Side-chain changes in a minibinder designed against a DUF222 domain-containing protein

The target was a DUF222 domain-containing protein from Streptosporangiales.

Target sequence: MTYAELHALVEAADQNARRVVAQAALLLDLRGRQLSALRNTYPAWDIGHQGDPSGVLWWIAELRQPVTPELVAAGVSRMIRREDAIALAATLAWQTALLHTVRPVL

Starting binder sequence: NKKKKKKRKILEVFTKIFQVIDENDGKIDLDEVSDLLDELEERVKELDDPDLYIVVIQLKNMAENGEEEKAIDFLYFLAEPVKEQVIQ

A model of the two together, with the target as the first chain:
Amino acid sequence: MTYAELHALVEAADQNARRVVAQAALLLDLRGRQLSALRNTYPAWDIGHQGDPSGVLWWIAELRQPVTPELVAAGVSRMIRREDAIALAATLAWQTALLHTVRPVL
Amino acid sequence: NKKKKKKRKILEVFTKIFQVIDENDGKIDLDEVSDLLDELEERVKELDDPDLYIVVIQLKNMAENGEEEKAIDFLYFLAEPVKEQVIQ
């Protein structure tokens, strides 16, 4: 292996590392926009991410108000956790509809 | 294969919607977009993915209610996962 060949390998490795960093930054930006969209759409929920040691990114939502017995009976959850952003959005849609249909017992 | 073909049709509908929005200076012209949103709903129904279907209904409601920024956000929110599934 010549010195010129060694320099070419180092330059190729450096280019690949820059590409990987750029791809990671784009992915983080996309996930941030998705999270912002969910938070703006479903403000009754505290929405966030949670990574686990296996590398799975969890999408989580916690109801901002107390979960009363009436809400439990209607099927409202205190905490929602999904591996998929679309699945969380779908769950939040019908959970929020349940919140809007529940009336306090006087 | 059947699912991949159906997802490709859905991605084609998203592409048309984004083209219409781009041609309208980044805004939703409901007259032009409404038929495409109906087509999106039909293609997603054929996929038999109830979560995606529910969120497409939310997207249509946002657009019809004039919540333009939320609707555009949800277009991107939905299109990227579908694109990834088609490419893989």

No measurements enter this account; every structure and every effect on binding is a computed prediction.

The first variant, L52P/V55R/P81N, greatly decreased predicted affinity. In the binder's third helix, Leu52 had grazed target Ile86 and Val55 had rested on target Ala89 and Ala90, while Pro81 in the fourth helix also met Ile86. The variant could not be placed reliably on the target. A proline may have disturbed the helix, or an arginine may have suited the nonpolar alanines poorly, but the effects were inseparable. The starting design remained the parent.

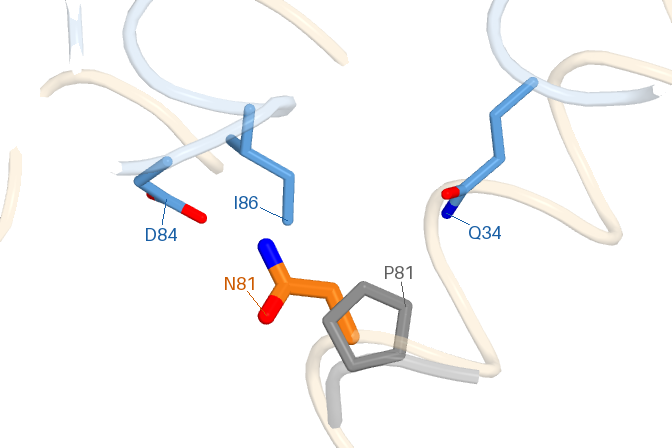
P81N near target Gln34, Asp84 and Ile86, overlaid on the parent's pose, with the old side chain gray, the new one orange and target residues blue. Only one of the repeated predictions is pictured each time, with dashes for its possible hydrogen bonds; a bond that most other predictions lack is treated as absent in the text.

With I54Q, predicted binding was reduced. Binder Ile54, in the third helix, lay against target Ala90, and glutamine kept that contact while also reaching Ala93. Alanine side chains offer an amide no hydrogen-bonding partner, which may explain why the extra reach did not help.

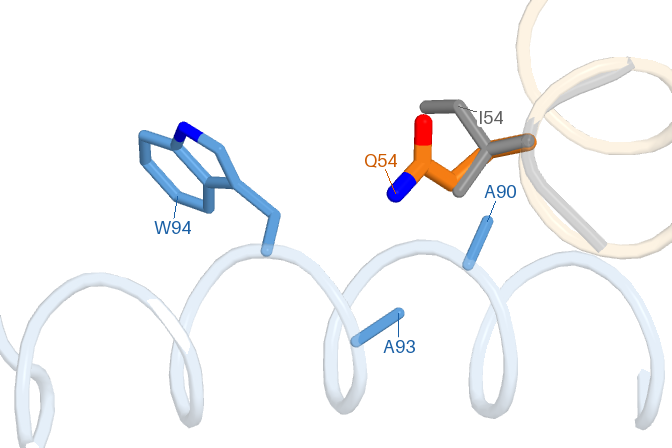
I54Q with target Ala90, Ala93 and Trp94.

E84Y increased predicted affinity. Glu84, in the binder's fourth helix, had made no lasting contact, whereas tyrosine settled against target Leu30. Covering this leucine with an aromatic ring probably supplied the gain, even though binder Met62 lost touch with target Thr41. The variant became the parent.

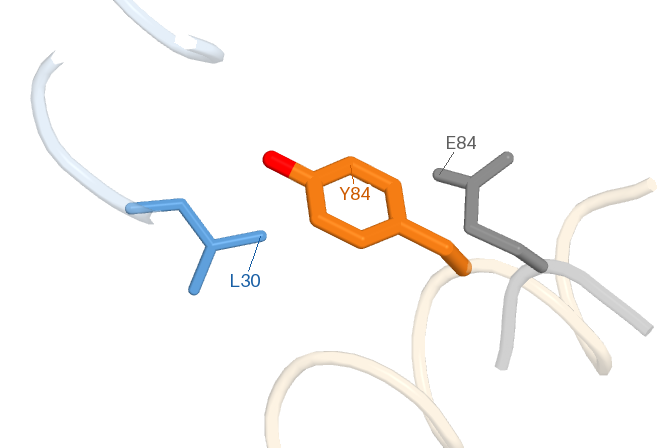
E84Y with target Leu30.

Predicted binding was greatly improved by L52W. Both leucine and tryptophan at this third-helix position leaned on target Ile86, so the contacts alone did not account for the size of the effect. The broad indole ring may have covered the isoleucine more completely. Trp52 was carried forward alongside Tyr84.

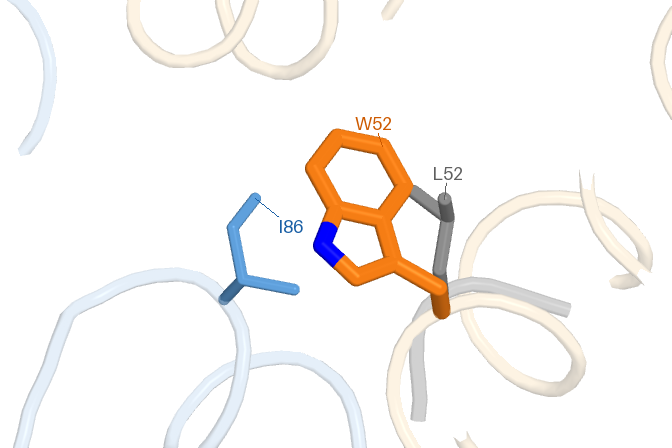
L52W with target Ile86.

The combination Q58R/L78E/E80D sharply reduced predicted binding. In the parent, Gln58 of the third helix brushed target Tyr42 and Ala93; in the fourth, Leu78 brushed target Ile86 and Glu80 formed a salt bridge with target Arg33. No dependable binding arrangement emerged for the variant. A charge beside Ile86 and an acid too short to reach Arg33 were both plausible causes, though neither was tested alone.

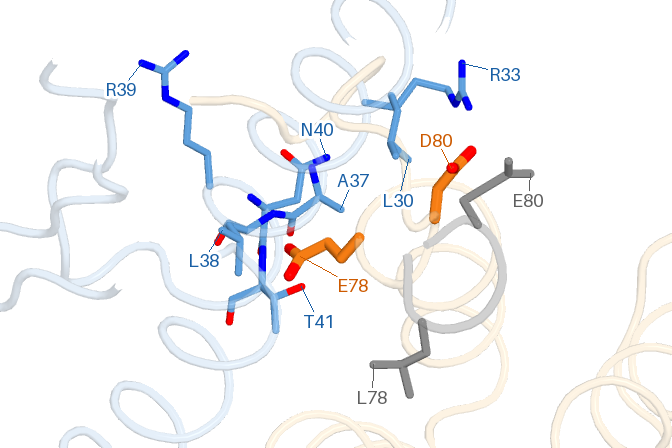
E80D and L78E overlaid on the parent's pose, with target residues including Leu30, Arg33 and Ala37.

I54L lowered predicted affinity. Binder Leu54 met target Ala90 just as isoleucine had, leaving no change of partner to explain the loss. Since glutamine had also fared worse here, the particular branched shape of isoleucine may have mattered as well as its nonpolar character.

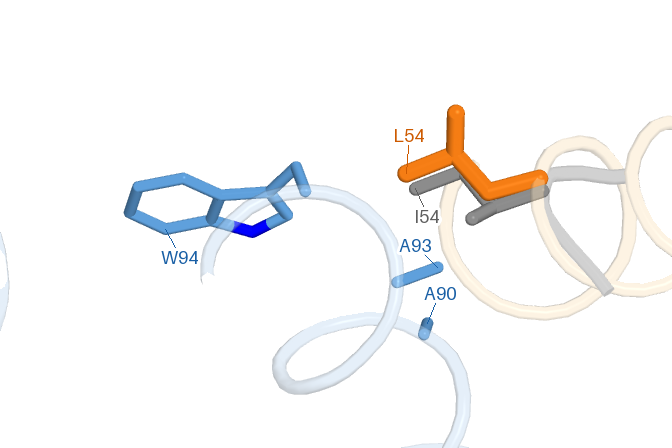
I54L with target Ala90, Ala93 and Trp94.

A large decrease in predicted affinity followed F74V. The ring of Phe74, in the binder's fourth helix, had lain against target Thr41, and with valine the position of the binder became uncertain. Valine is much shorter and favors helices less, so it may have left a gap or weakened the local structure.

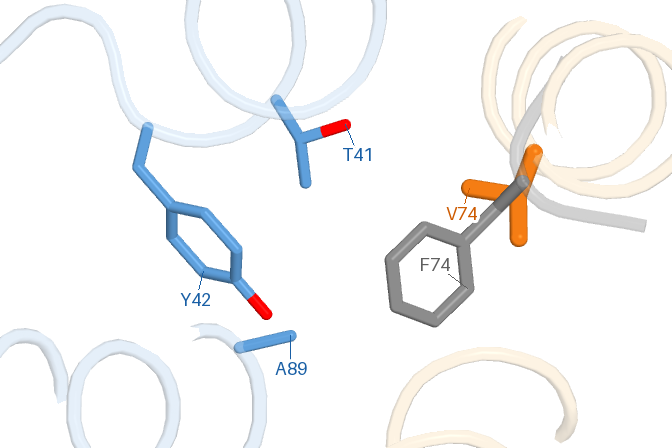
F74V overlaid on the parent's pose, with target Thr41, Tyr42 and Ala89.

For I54M/F74E/Y84W, predicted binding was again strongly reduced. The mutations replaced the binder side chains touching target Ala90, Thr41 and Leu30, respectively, and no convincing complex was obtained. Exchanging the Phe74 ring for a carboxylate was a likely contributor, given the valine result, but position 54 had also proved sensitive, and the effect of Trp84 remained unknown.

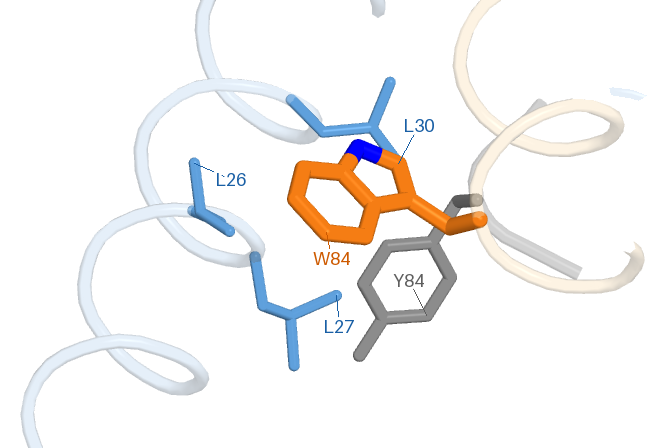
Y84W overlaid on the parent's pose, with target Leu26, Leu27 and Leu30.

F74Y decreased predicted affinity substantially. Binder Tyr74 retained the contact with target Thr41 and added both packing and a hydrogen bond with Tyr42, in the adjoining target loop. These additions did not explain the loss. The hydroxyl may have crowded the site, or cost more to remove from water than its hydrogen bond repaid. Phenylalanine stayed in the parent.

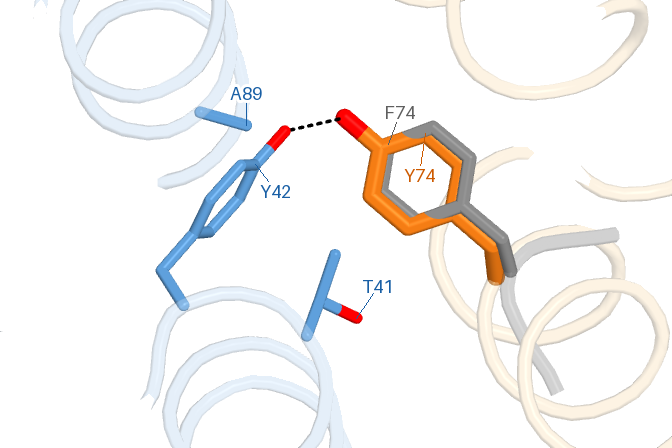
F74Y with target Thr41, Tyr42 and Ala89.

V55L/P81S/Y84E left predicted binding essentially unchanged. Binder Leu55 covered target Ile86, Ala89 and Ala90, as valine did in the parent. Ser81 kept proline's contact with Ile86 and added a hydrogen bond to target Gln34, while the restored Glu84 touched Leu30 and paired with target Arg31. Elsewhere, binder Ile54 reached Ala93 and binder Gln58 hydrogen-bonded to Tyr42, but binder Asp51 lost its salt bridge with target Arg82 and its contact with Ala87. Gains and losses may have cancelled, and the parent was kept.

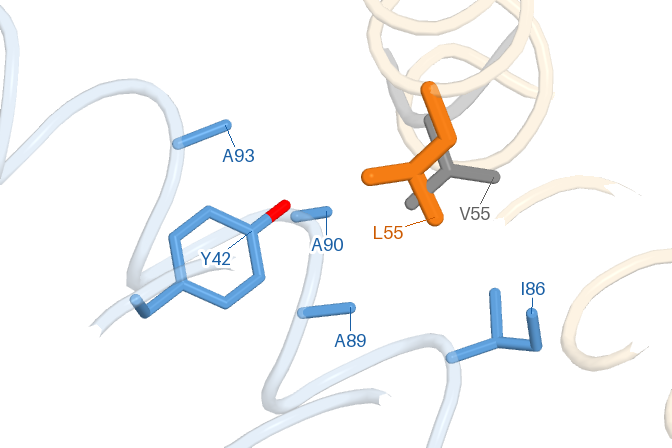
V55L with target Tyr42, Ile86, Ala89, Ala90 and Ala93.

Predicted affinity fell steeply with F77Y. Phe77, in the binder's fourth helix, nestled among target Gln34, Ala37 and Leu38 on one side and Ala85, Ile86 and Ala89 on the other. The tyrosine variant had no well-defined placement, suggesting that this largely nonpolar pocket lacked the room or the polar partner for a hydroxyl.

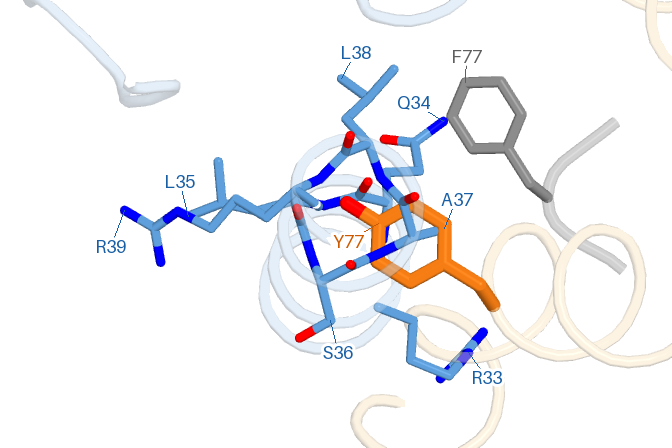
F77Y overlaid on the parent's pose, with target residues including Gln34, Ala37 and Leu38.

E80A reduced predicted binding. Alanine could not form the salt bridge between binder Glu80 and target Arg33, and it only skimmed Leu30. The separate bridge from binder Asp51 to target Arg82 disappeared too. The loss of these charge pairs probably accounted for the decrease, and Glu80 was retained.

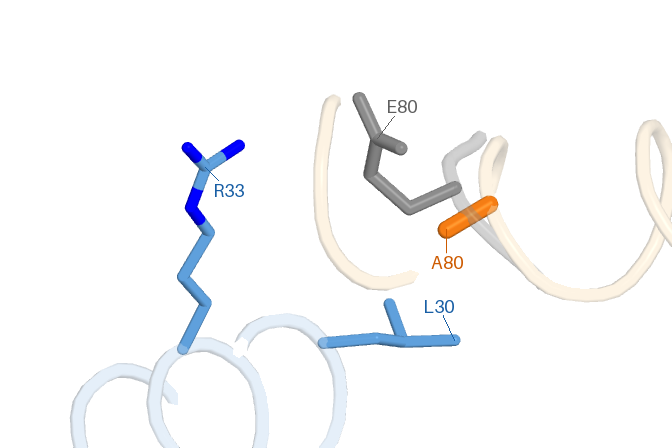
E80A with target Leu30 and Arg33.

With D73E/L78F/P81S, all in the binder's fourth helix, predicted binding was improved. Asp73 had lacked a stable partner, but the longer glutamate reached target Ala37 and Asn40 and hydrogen-bonded to the latter. Phe78 pressed against target Ile86, which leucine had only grazed, although binder Phe77 lost its own contact there. Ser81 again hydrogen-bonded to target Gln34 while keeping proline's contact with Ile86, and removing proline may also have regularized the helix. No single mutation could be credited, and all three entered the parent.

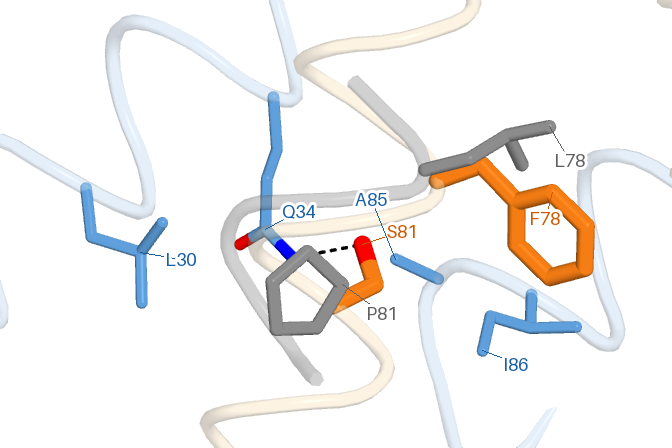
P81S and L78F with target Leu30, Gln34, Ala85 and Ile86.

E80R caused a large drop in predicted affinity. Binder Glu80 had lain along target Leu30 and paired with Arg33, whereas the arginine variant found no reliable position on the target. Facing Arg33 with another positive charge presumably turned attraction into repulsion, consistent with the milder loss seen for neutral alanine.

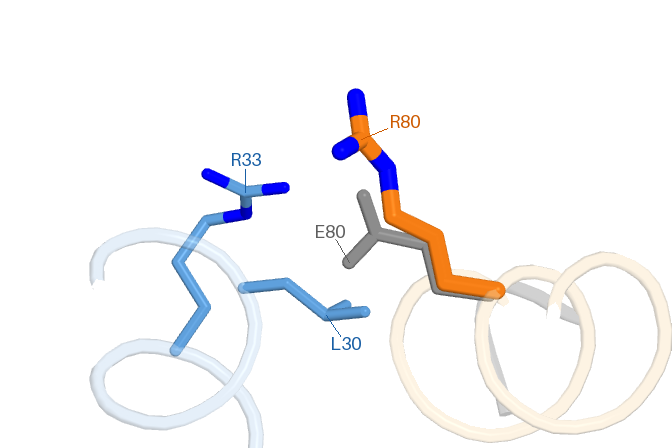
E80R overlaid on the parent's pose, with target Leu30 and Arg33.

Predicted binding was greatly reduced for Q58V/F74Y/S81L. In the parent, Gln58 lightly touched target Thr41, Tyr42 and Ala93, Phe74 rested on Thr41, and Ser81 engaged target Gln34 and Ile86. The variant's complex was too uncertain to interpret. F74Y had been damaging alone and may have sufficed, although leucine at position 81 also could not supply serine's hydrogen bond.

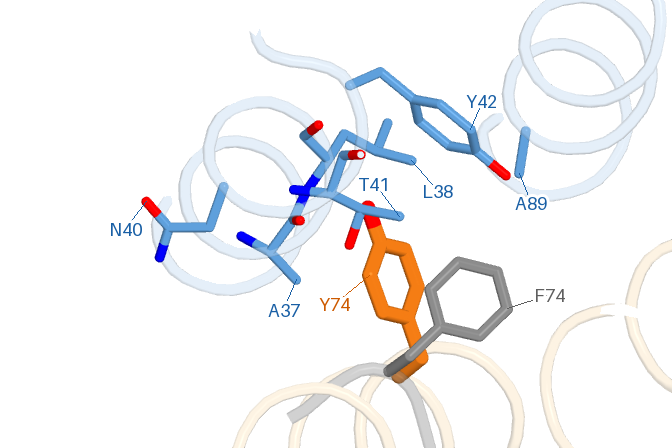
F74Y overlaid on the parent's pose, with target residues including Thr41, Tyr42 and Ala89.

F77Y, now made in the parent carrying Glu73, Phe78 and Ser81, once more decreased predicted affinity sharply. Binder Phe77 still sat among target Gln34, Ala37, Leu38, Ala85 and Ala89, and tyrosine again gave no credible complex. The neighboring mutations had apparently made the pocket no more tolerant of a hydroxyl.

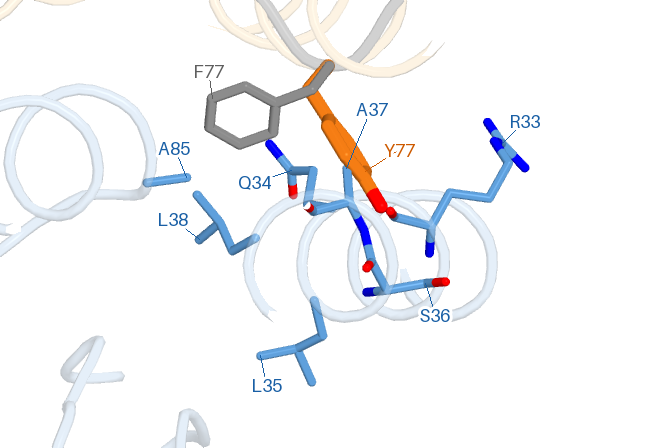
F77Y overlaid on the parent's pose, with target residues including Gln34, Ala37, Leu38 and Ala85.

F77S also brought a large reduction in predicted binding. Binder Ser77 gave up the ring's contacts with target Ala37, Leu38, Ala85 and Ala89. It lay instead against Arg33 and Gln34, hydrogen-bonding to the Arg33 backbone and, through its own backbone, to Gln34. The surrounding contacts shifted: binder Glu73 gained a hydrogen bond to target Ser36 and binder Tyr76 one to Arg33, while Met62 left target Thr41 and Tyr84 left target Leu30. The new hydrogen bonds seemingly could not compensate for a vacated nonpolar pocket.

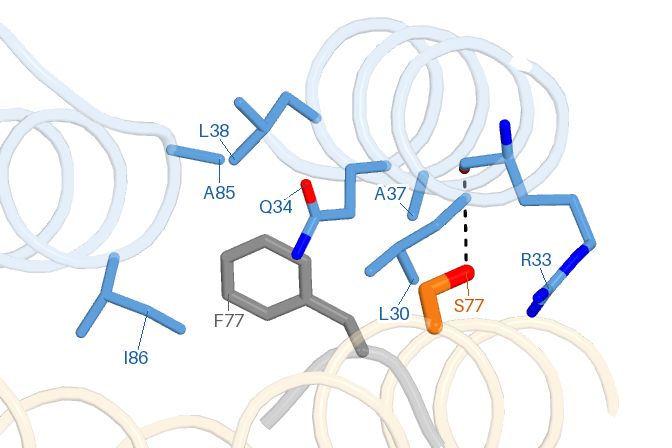
F77S with target residues including Arg33, Gln34, Ala37 and Leu38.

Predicted affinity decreased greatly with V55F. Binder Val55 had fitted against target Ala89 and Ala90, whereas phenylalanine touched Ile86 and Ala89 and lost Ala90. Although binder Phe77 regained Ile86, Met62 separated from target Thr41 and Glu73 lost its hold on target Asn40. The ring may have been too bulky for this close approach of helices, where leucine had been accommodated in an earlier combination.

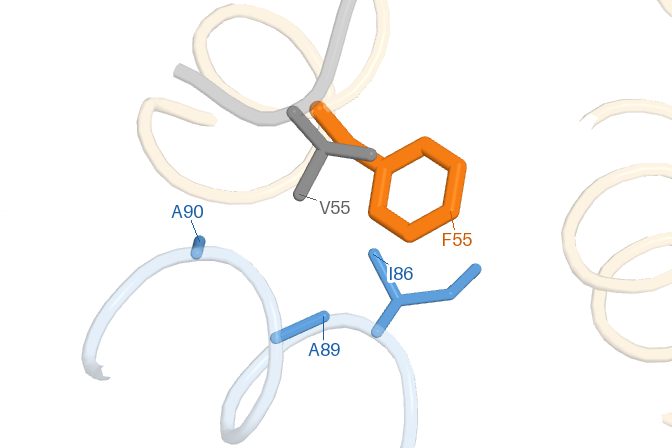
V55F with target Ile86, Ala89 and Ala90.

After Q85L, predicted binding was about the same. Gln85, in the binder's fourth helix, had only skirted target Asp84 and Ile86, and leucine made fuller contact with both. Any benefit from covering Ile86 may have been offset by placing a nonpolar group beside the charged aspartate. The mutation was not kept.

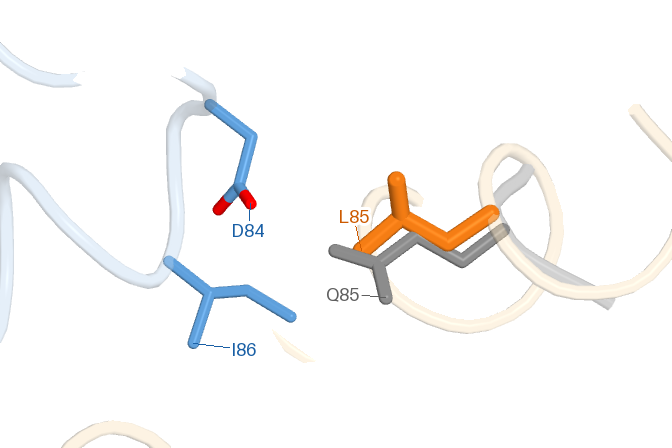
Q85L with target Asp84 and Ile86.

The best design overall therefore carried L52W/D73E/L78F/P81S/E84Y. Its predicted affinity was far higher than that of the starting binder, and its interface was modelled with confidence.

Final binder sequence: NKKKKKKRKILEVFTKIFQVIDENDGKIDLDEVSDLLDELEERVKELDDPDWYIVVIQLKNMAENGEEEKAIEFLYFFAESVKYQVIQ

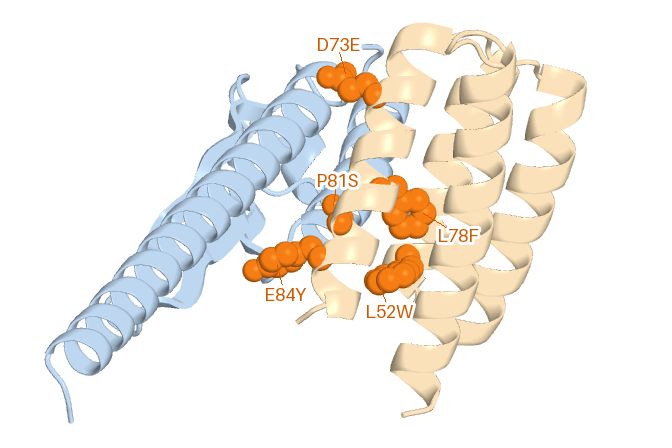
The whole final complex, with the target pale blue, the binder pale orange and side chains that differ from the start as orange spheres.

Taken together, the predictions favored a closely fitted nonpolar center, supplied by the binder's third and fourth helices. Phenylalanine was preferred at position 77, in the pocket formed by target Gln34, Ala37, Leu38, Ala85 and Ala89, and at position 74, which joined Met62 against target Thr41. Target Ile86 was best served by large aromatic neighbors, most clearly binder Trp52, with Phe78 supported only as part of a combination. The surface at target Ala89 and Ala90 suited the aliphatic binder residues Ile54 and Val55, while binder Tyr84 covered target Leu27 and Leu30.

Around this center, the predictions favored an acid at binder position 80 facing target Arg33. The best design also paired binder Asp51 with target Arg82, Glu73 with target Asn40 and Ser81 with target Gln34, although these were not tested individually. The models argued against tyrosine or small side chains at binder positions 74 and 77, a bulky ring at 55, glutamine or leucine at 54, and a positive charge at 80. Added hydrogen bonds did not rescue predicted binding when they came with the loss of either central phenylalanine.